# Shaping a nanobody against a STAS domain protein

The target, a STAS domain-containing protein from Planctomycetota: MSLKDWSDNIILAELQDDPLFSDDLNSLHESVERRGGCHVVLDFAAVNYLNSSNIAKLLKLRKMMTSTALGKLRLCGIKTGVWGVFLVTGLDKIFDFCDDVPSGLASVQLS

The starting nanobody: QVQLVESGGGLVQPGRSLRLSCAASGYDVEFSASAWYRQAPGKQRELVASIAFRDRTEYADSVKGRFTISRDNGKNTVYLQMNSLKPEDTAVYYCNVHLDEYWGQGTQVTVSS

Modelled complex:
């Protein structure tokens, strides 16, 4: 399981390429919904590509967390090759990013 | 919870400068994209400038070379430096975070001789 309870109110998701990406996002969505307010840090370090289904799942997670004010969402460690997808789609303007997981974890603990 | 408060607008003569500020609370400007939009009476709201992750900036063609967007993460504030102002820059300027999610109330900029 690539989902970790980093602390009582923070989930760390160590993502990988599909099909694991999709499985983890589905599990994450269920976990966040069940727990109520929590912070989510997504680790993209092992992600080499994104498809349209992956993007749709990210957007669904973002909407759930934004509309319910459950917590902060951070996308960390995105490789240069994958970053282009965010730029071309305009998604760089609606998500919150950090260079790496330690930075992402620190940023959600300062609420 | 999230509040964006614009300031720095006013009435100025053509060719002068203004600096707009957008102070954010309940949100960290360091990690996401921020933007300035403007809307003149009877016109659509248009993007003026944006600043995204790692300070990647974009500008409307009409303001390139005259306006500069920046931020101070320590003050959690986004700025728009507006130089060489023209009458066509007259508008209400709005601060925006997360594209369509969080908006300020706007600050009026009027450029008139």
């Amino acid at each position: 399981m690539s989902l970790k309870d980093w602390s009582d109110n923070i989930i760390l998701a160590e993502l990988q390429d599909d099909p694991l990406f999709s499985d983890d996002l589905n599990s994450l969505h269920e976990s966040v919904e069940r727990r109520g307010g929590c912070h989510v840090v997504l680790d993209f370090a092992a992600v080499n590509y994104l498809n349209s289904s992956n993007i749709a799942k990210l957007l669904k997670l973002r909407k759930m967390m934004t509309s319910t004010a459950l917590g902060k969402l951070r996308l960390c460690g995105i490789k240069t090759g994958v970053w282009g997808v965010f730029l071309v789609t305009g998604l760089d303007k609606i998500f919150d990013f950090c260079d790496d997981v330690p930075s992402g974890l620190a940023s959600v603990q300062l609420s | 919870q999230v509040q964006l408060v614009e300031s720095g607008g006013g009435l100025v003569q053509p060719g002068r400068s203004l600096r707009l500020s957008c102070a954010a609370s309940g949100y960290d400007v360091e990690f996401s994209a921020s933007a300035w939009y403007r809307q003149a009476p009877g016109k659509q709201r248009e993007l003026v400038a944006s600043i995204a992750f790692r300070d990647r900036t974009e500008y409307a063609d009409s303001v390139k070379g005259r306006f500069t967007i920046s931020r101070d993460n320590g003050k959690n504030t986004v700025y728009l430096q507006m130089n060489s102002l023209k009458p066509e820059d007259t508008a209400v300027y709005y601060c925006n975070v997360h594209l369509d999610e969080y908006w300020g109330q706007g600050t009026q900029v009027t450029v008139s001789s």

The site spans target strands carrying K72, R74 and D96 to C98, adjoining loop residues, and helices carrying R62, T66, W83 and D92 to I94. Numbering runs sequentially along each chain, without an antibody scheme. Every structure and every gain or loss in binding is a computational prediction, unconfirmed by experiment. Each round mutates the parent, the best design so far.

## Contacts across the three binding loops

Q: Binder F31 rests against target R74, C98 and S107, and its backbone hydrogen-bonds to that of F97. What does F31->L do?

A: Predicted affinity falls sharply, and the parent stays. The variant cannot be placed reliably on the target. Leucine probably covers this patch less well than a broad, flat ring.

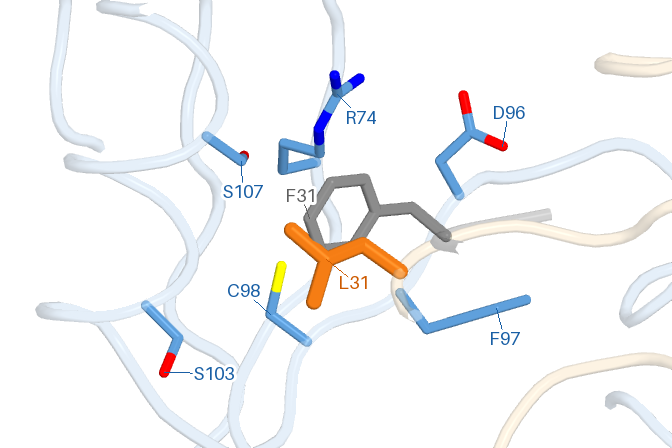
F31->L, with the old side chain gray, the new one orange, and target residues including R74, F97, C98 and S107 blue. Here and below, any dashes link polar atoms that lie close in one sampled model; the text follows the consensus of the predictions, so the two can differ.

Q: Binder E101 forms a salt bridge with target R62 and touches and hydrogen-bonds to T66. How does E101->Q fare?

A: It underperforms in silico and is dropped. Glutamine keeps the T66 hydrogen bond but loses the salt bridge, suggesting that the charge matters.

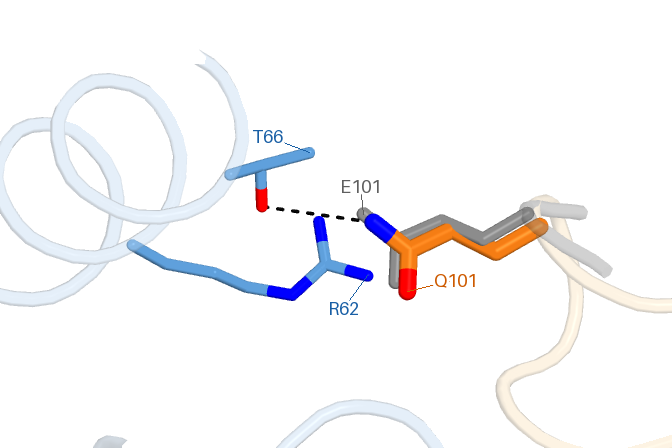
E101->Q beside target R62 and T66.

Q: Binder R54 pairs its charge with target D99. What follows from R54->T?

A: This is expected to hurt badly, so R54 stays. No dependable binding arrangement emerges, plausibly because short, neutral threonine cannot replace the salt bridge.

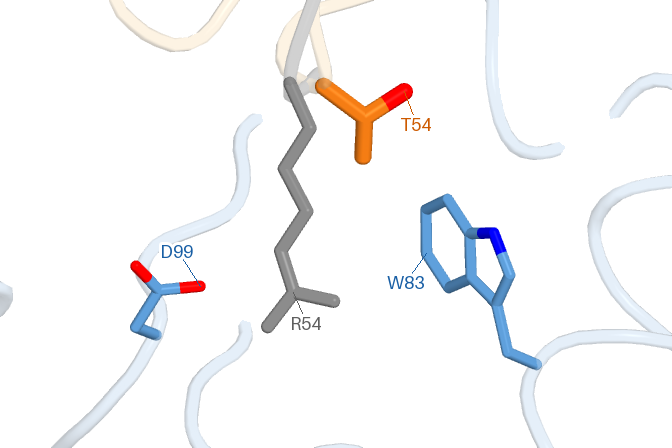
R54->T near target W83 and D99.

Q: Binder S32 sits against target D96. What happens with S32->G?

A: Predicted affinity rises, and this becomes the parent. Glycine only grazes target F95 and D96, while binder H98 gains packing against D96. Removing the side chain may let the neighbouring loops settle closer.

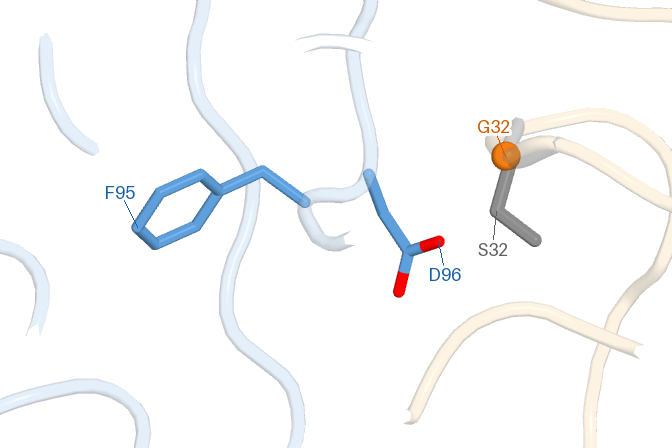
S32->G beside target F95 and D96.

## CDR3 and the target helices

Q: In this parent, binder E101 holds no lasting target contact. What does E101->R bring?

A: A large drop in predicted affinity rules it out, and the complex cannot be modelled with confidence. Arginine may be repelled by nearby target R62.

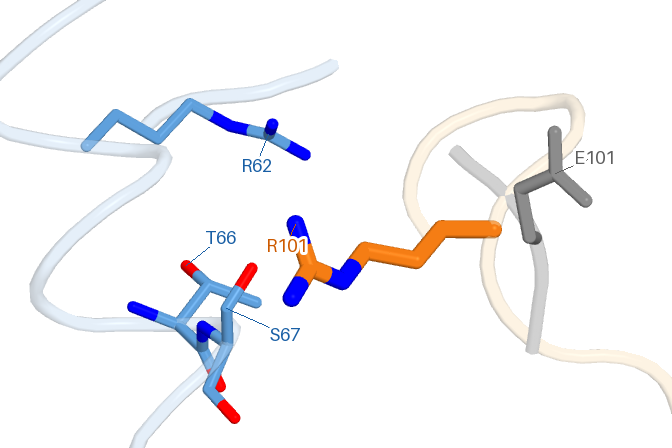
E101->R near target R62, T66 and S67.

Q: Binder L99 touches target I94 in the starting design but has no consistent partner now. How does L99->F compare?

A: It is expected to hurt, and leucine remains. The ring reaches target I94, but binder H98 loses packing against I94 and D96, and binder F31 against D96. The added bulk seems to displace its neighbours.

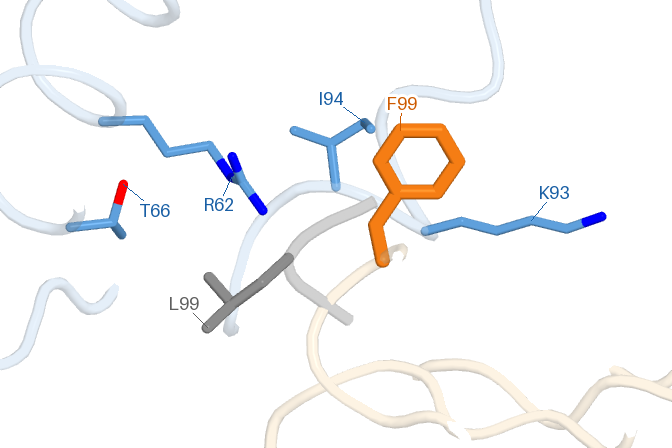
L99->F with target R62, T66, K93 and I94.

Q: Binder D100 also lacks a regular partner on the target. What about D100->N?

A: It underperforms by a wide margin in silico and is discarded. Its placement is uncertain, and the contacts do not explain the loss.

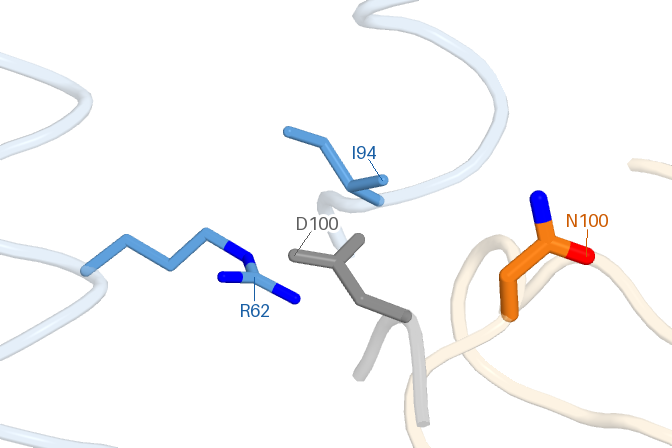
D100->N near target R62 and I94.

Q: Back at binder L99, still without a stable contact, what does L99->Y do?

A: Predicted affinity falls steeply, leaving the parent in place. Tyrosine lies against target K93 and I94, while binder F31 and H98 lose their packing against D96. Again, a ring here appears to cost more than it adds.

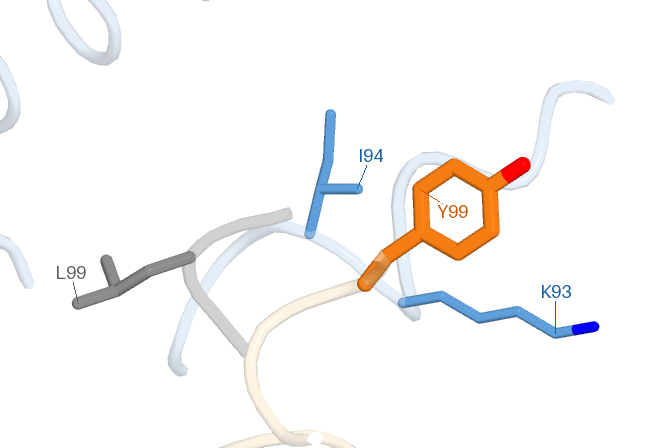
L99->Y beside target K93 and I94.

Q: D100->E lengthens a binder side chain that makes no persistent contact. What is the result?

A: Predicted affinity is about level, and the parent is retained. Glutamate finds no lasting partner either, while binder R56 comes close to the like-charged target K93. Set against asparagine, this suggests that charge at position 100 matters more than length.

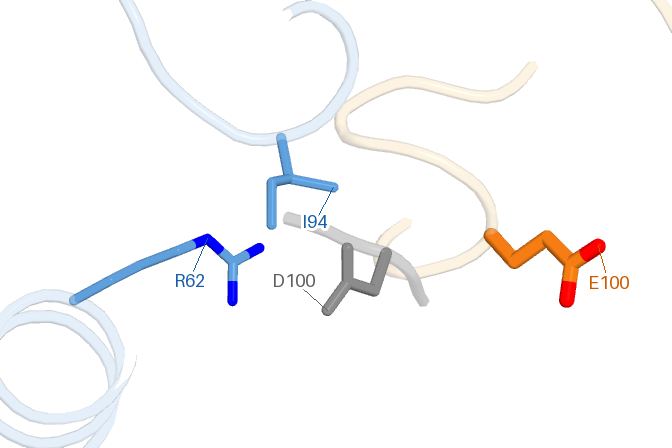
D100->E near target R62 and I94.

## Target K93 and its surroundings

Q: Binder A33 touches target K93. What comes of A33->Y?

A: It outperforms the parent in silico and takes its place. Tyrosine also lies against K93, and binder L99 gains a backbone-to-backbone hydrogen bond with that lysine, although binder E58 loses its salt bridge to it. The ring may give the lysine's hydrocarbon stem a broader surface to rest on.

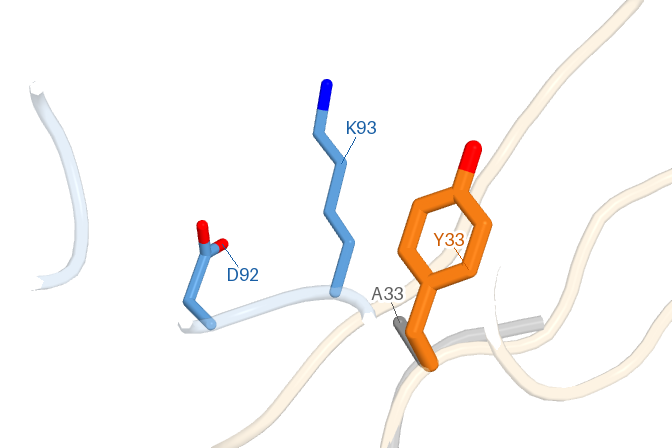
A33->Y beside target D92 and K93.

Q: Binder E101 once more forms a salt bridge with target R62 in this parent. How does E101->H do?

A: It is expected to hurt greatly and is set aside. Histidine only brushes target R62 and T66. All three replacements remove the negative charge, which is the likely common cause.

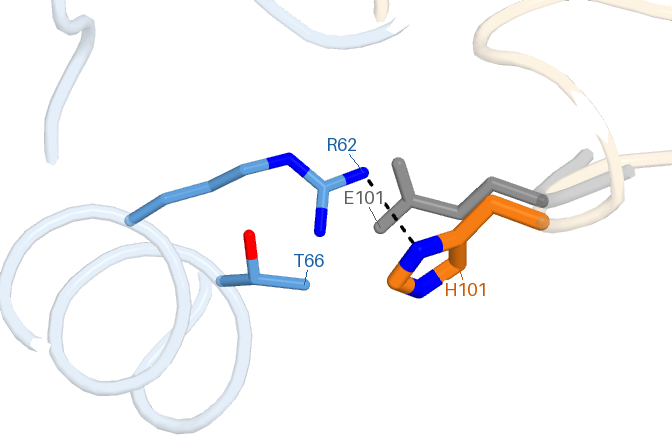
E101->H beside target R62 and T66.

Q: Binder Y33 leans on target K93. What does Y33->R change?

A: Predicted affinity falls, so tyrosine stays. Arginine still touches K93, but placing one positive charge beside another probably makes that contact less favorable.

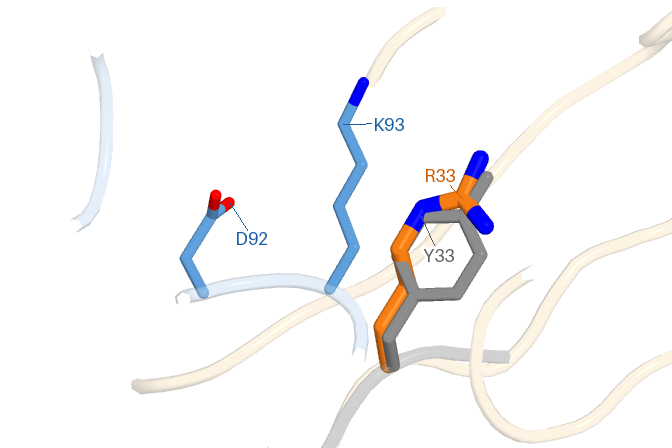
Y33->R with target D92 and K93.

Q: Binder G32 makes only glancing contact with target F95 and D96. What happens with G32->K?

A: The mutation underperforms heavily in silico, and glycine is kept. No trustworthy model of the complex results. With glycine also preferred over serine, there is probably little room here for a side chain.

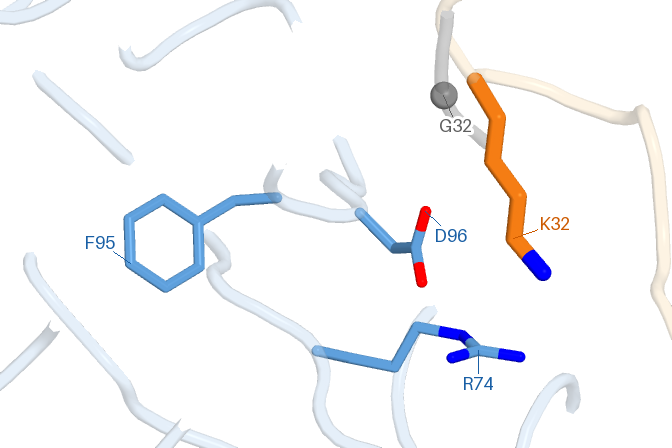
G32->K near target R74, F95 and D96.

Q: Binder L99 now rests against target K93 and shares a backbone hydrogen bond with it. What does L99->E do?

A: It is expected to help, and is carried forward. Glutamate keeps both contacts and adds a salt bridge to K93, while binder H98 gains a hydrogen bond to the backbone of target I94. A flexible acid seems to complement the lysine without the disruption the rings cause.

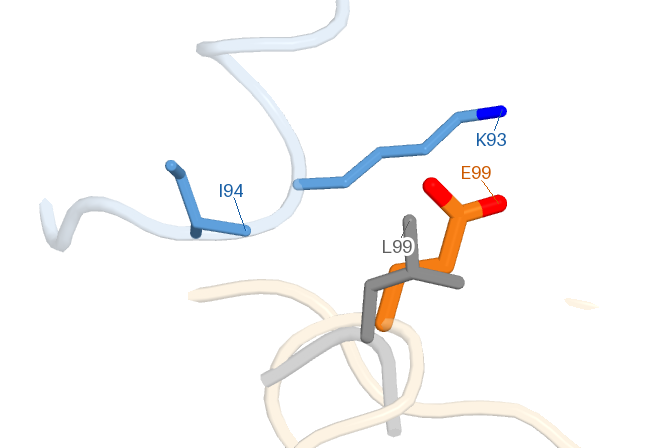
L99->E beside target K93 and I94.

Q: Binder Y102 just skims target T66. How does Y102->L turn out?

A: It underperforms in silico, and Y102 remains. Leucine keeps no regular target contact, and binder H98 loses its hydrogen bond to the backbone of target I94. The tyrosine may help hold CDR3 in shape.

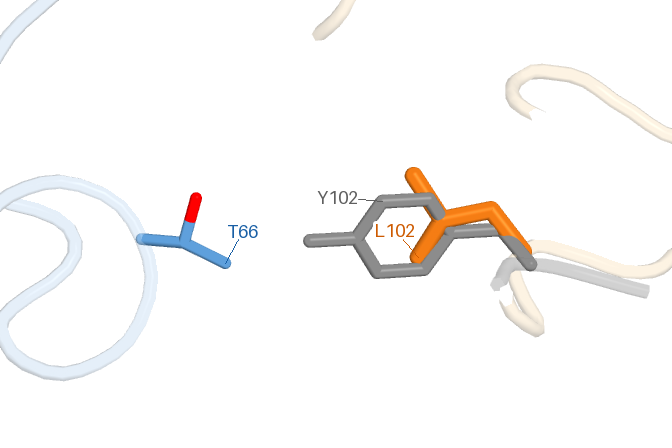
Y102->L near target T66.

Q: Binder Y33 lies against target K93, which now also pairs with binder E99. What follows from Y33->S?

A: Predicted affinity falls a long way, and the parent stands. Serine still touches K93 and binder E101 gains packing against target R62, but the E99 salt bridge disappears. The ring may steady the lysine in a way a small side chain cannot.

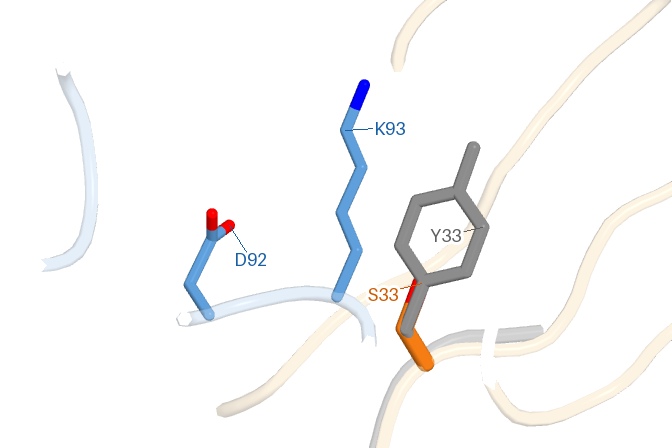
Y33->S beside target D92 and K93.

## The whole interface

The best design carries S32->G + A33->Y + L99->E and far outperforms the starting nanobody in silico, with a confidently predicted interface.

Its sequence: QVQLVESGGGLVQPGRSLRLSCAASGYDVEFGYSAWYRQAPGKQRELVASIAFRDRTEYADSVKGRFTISRDNGKNTVYLQMNSLKPEDTAVYYCNVHEDEYWGQGTQVTVSS

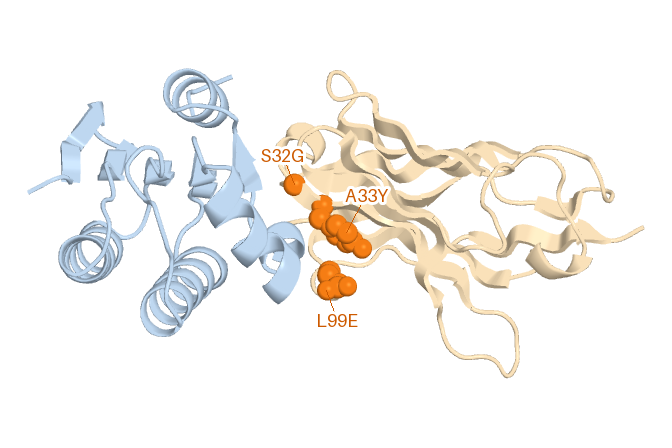
The final complex, with the target pale blue, the binder pale orange, and side chains that differ from the start as orange spheres.

Along the target's strands, the predictions favor an aromatic ring at binder position 31 against R74, C98 and S107, glycine at 32 beside D96, and arginine at 54 to pair with D99. Binder Y27 and H98 hydrogen-bond to target D96, binder D28 pairs with target K72 and R74, binder F53 covers target W83 and F97 to D99, and binder R56 pairs with target D92. These five positions are never mutated, so their preferences remain untested.

At the helices, the predictions favor binder Y33 and E99 around target K93, and binder E101 opposite target R62. They also favor keeping an acid at binder position 100 and tyrosine at 102, despite little direct contact. The binder changes they disfavor are shrinking F31 or R54, adding bulk at 32, putting a small or positive residue at 33 or a ring at 99, and removing the negative charge at 100 or 101.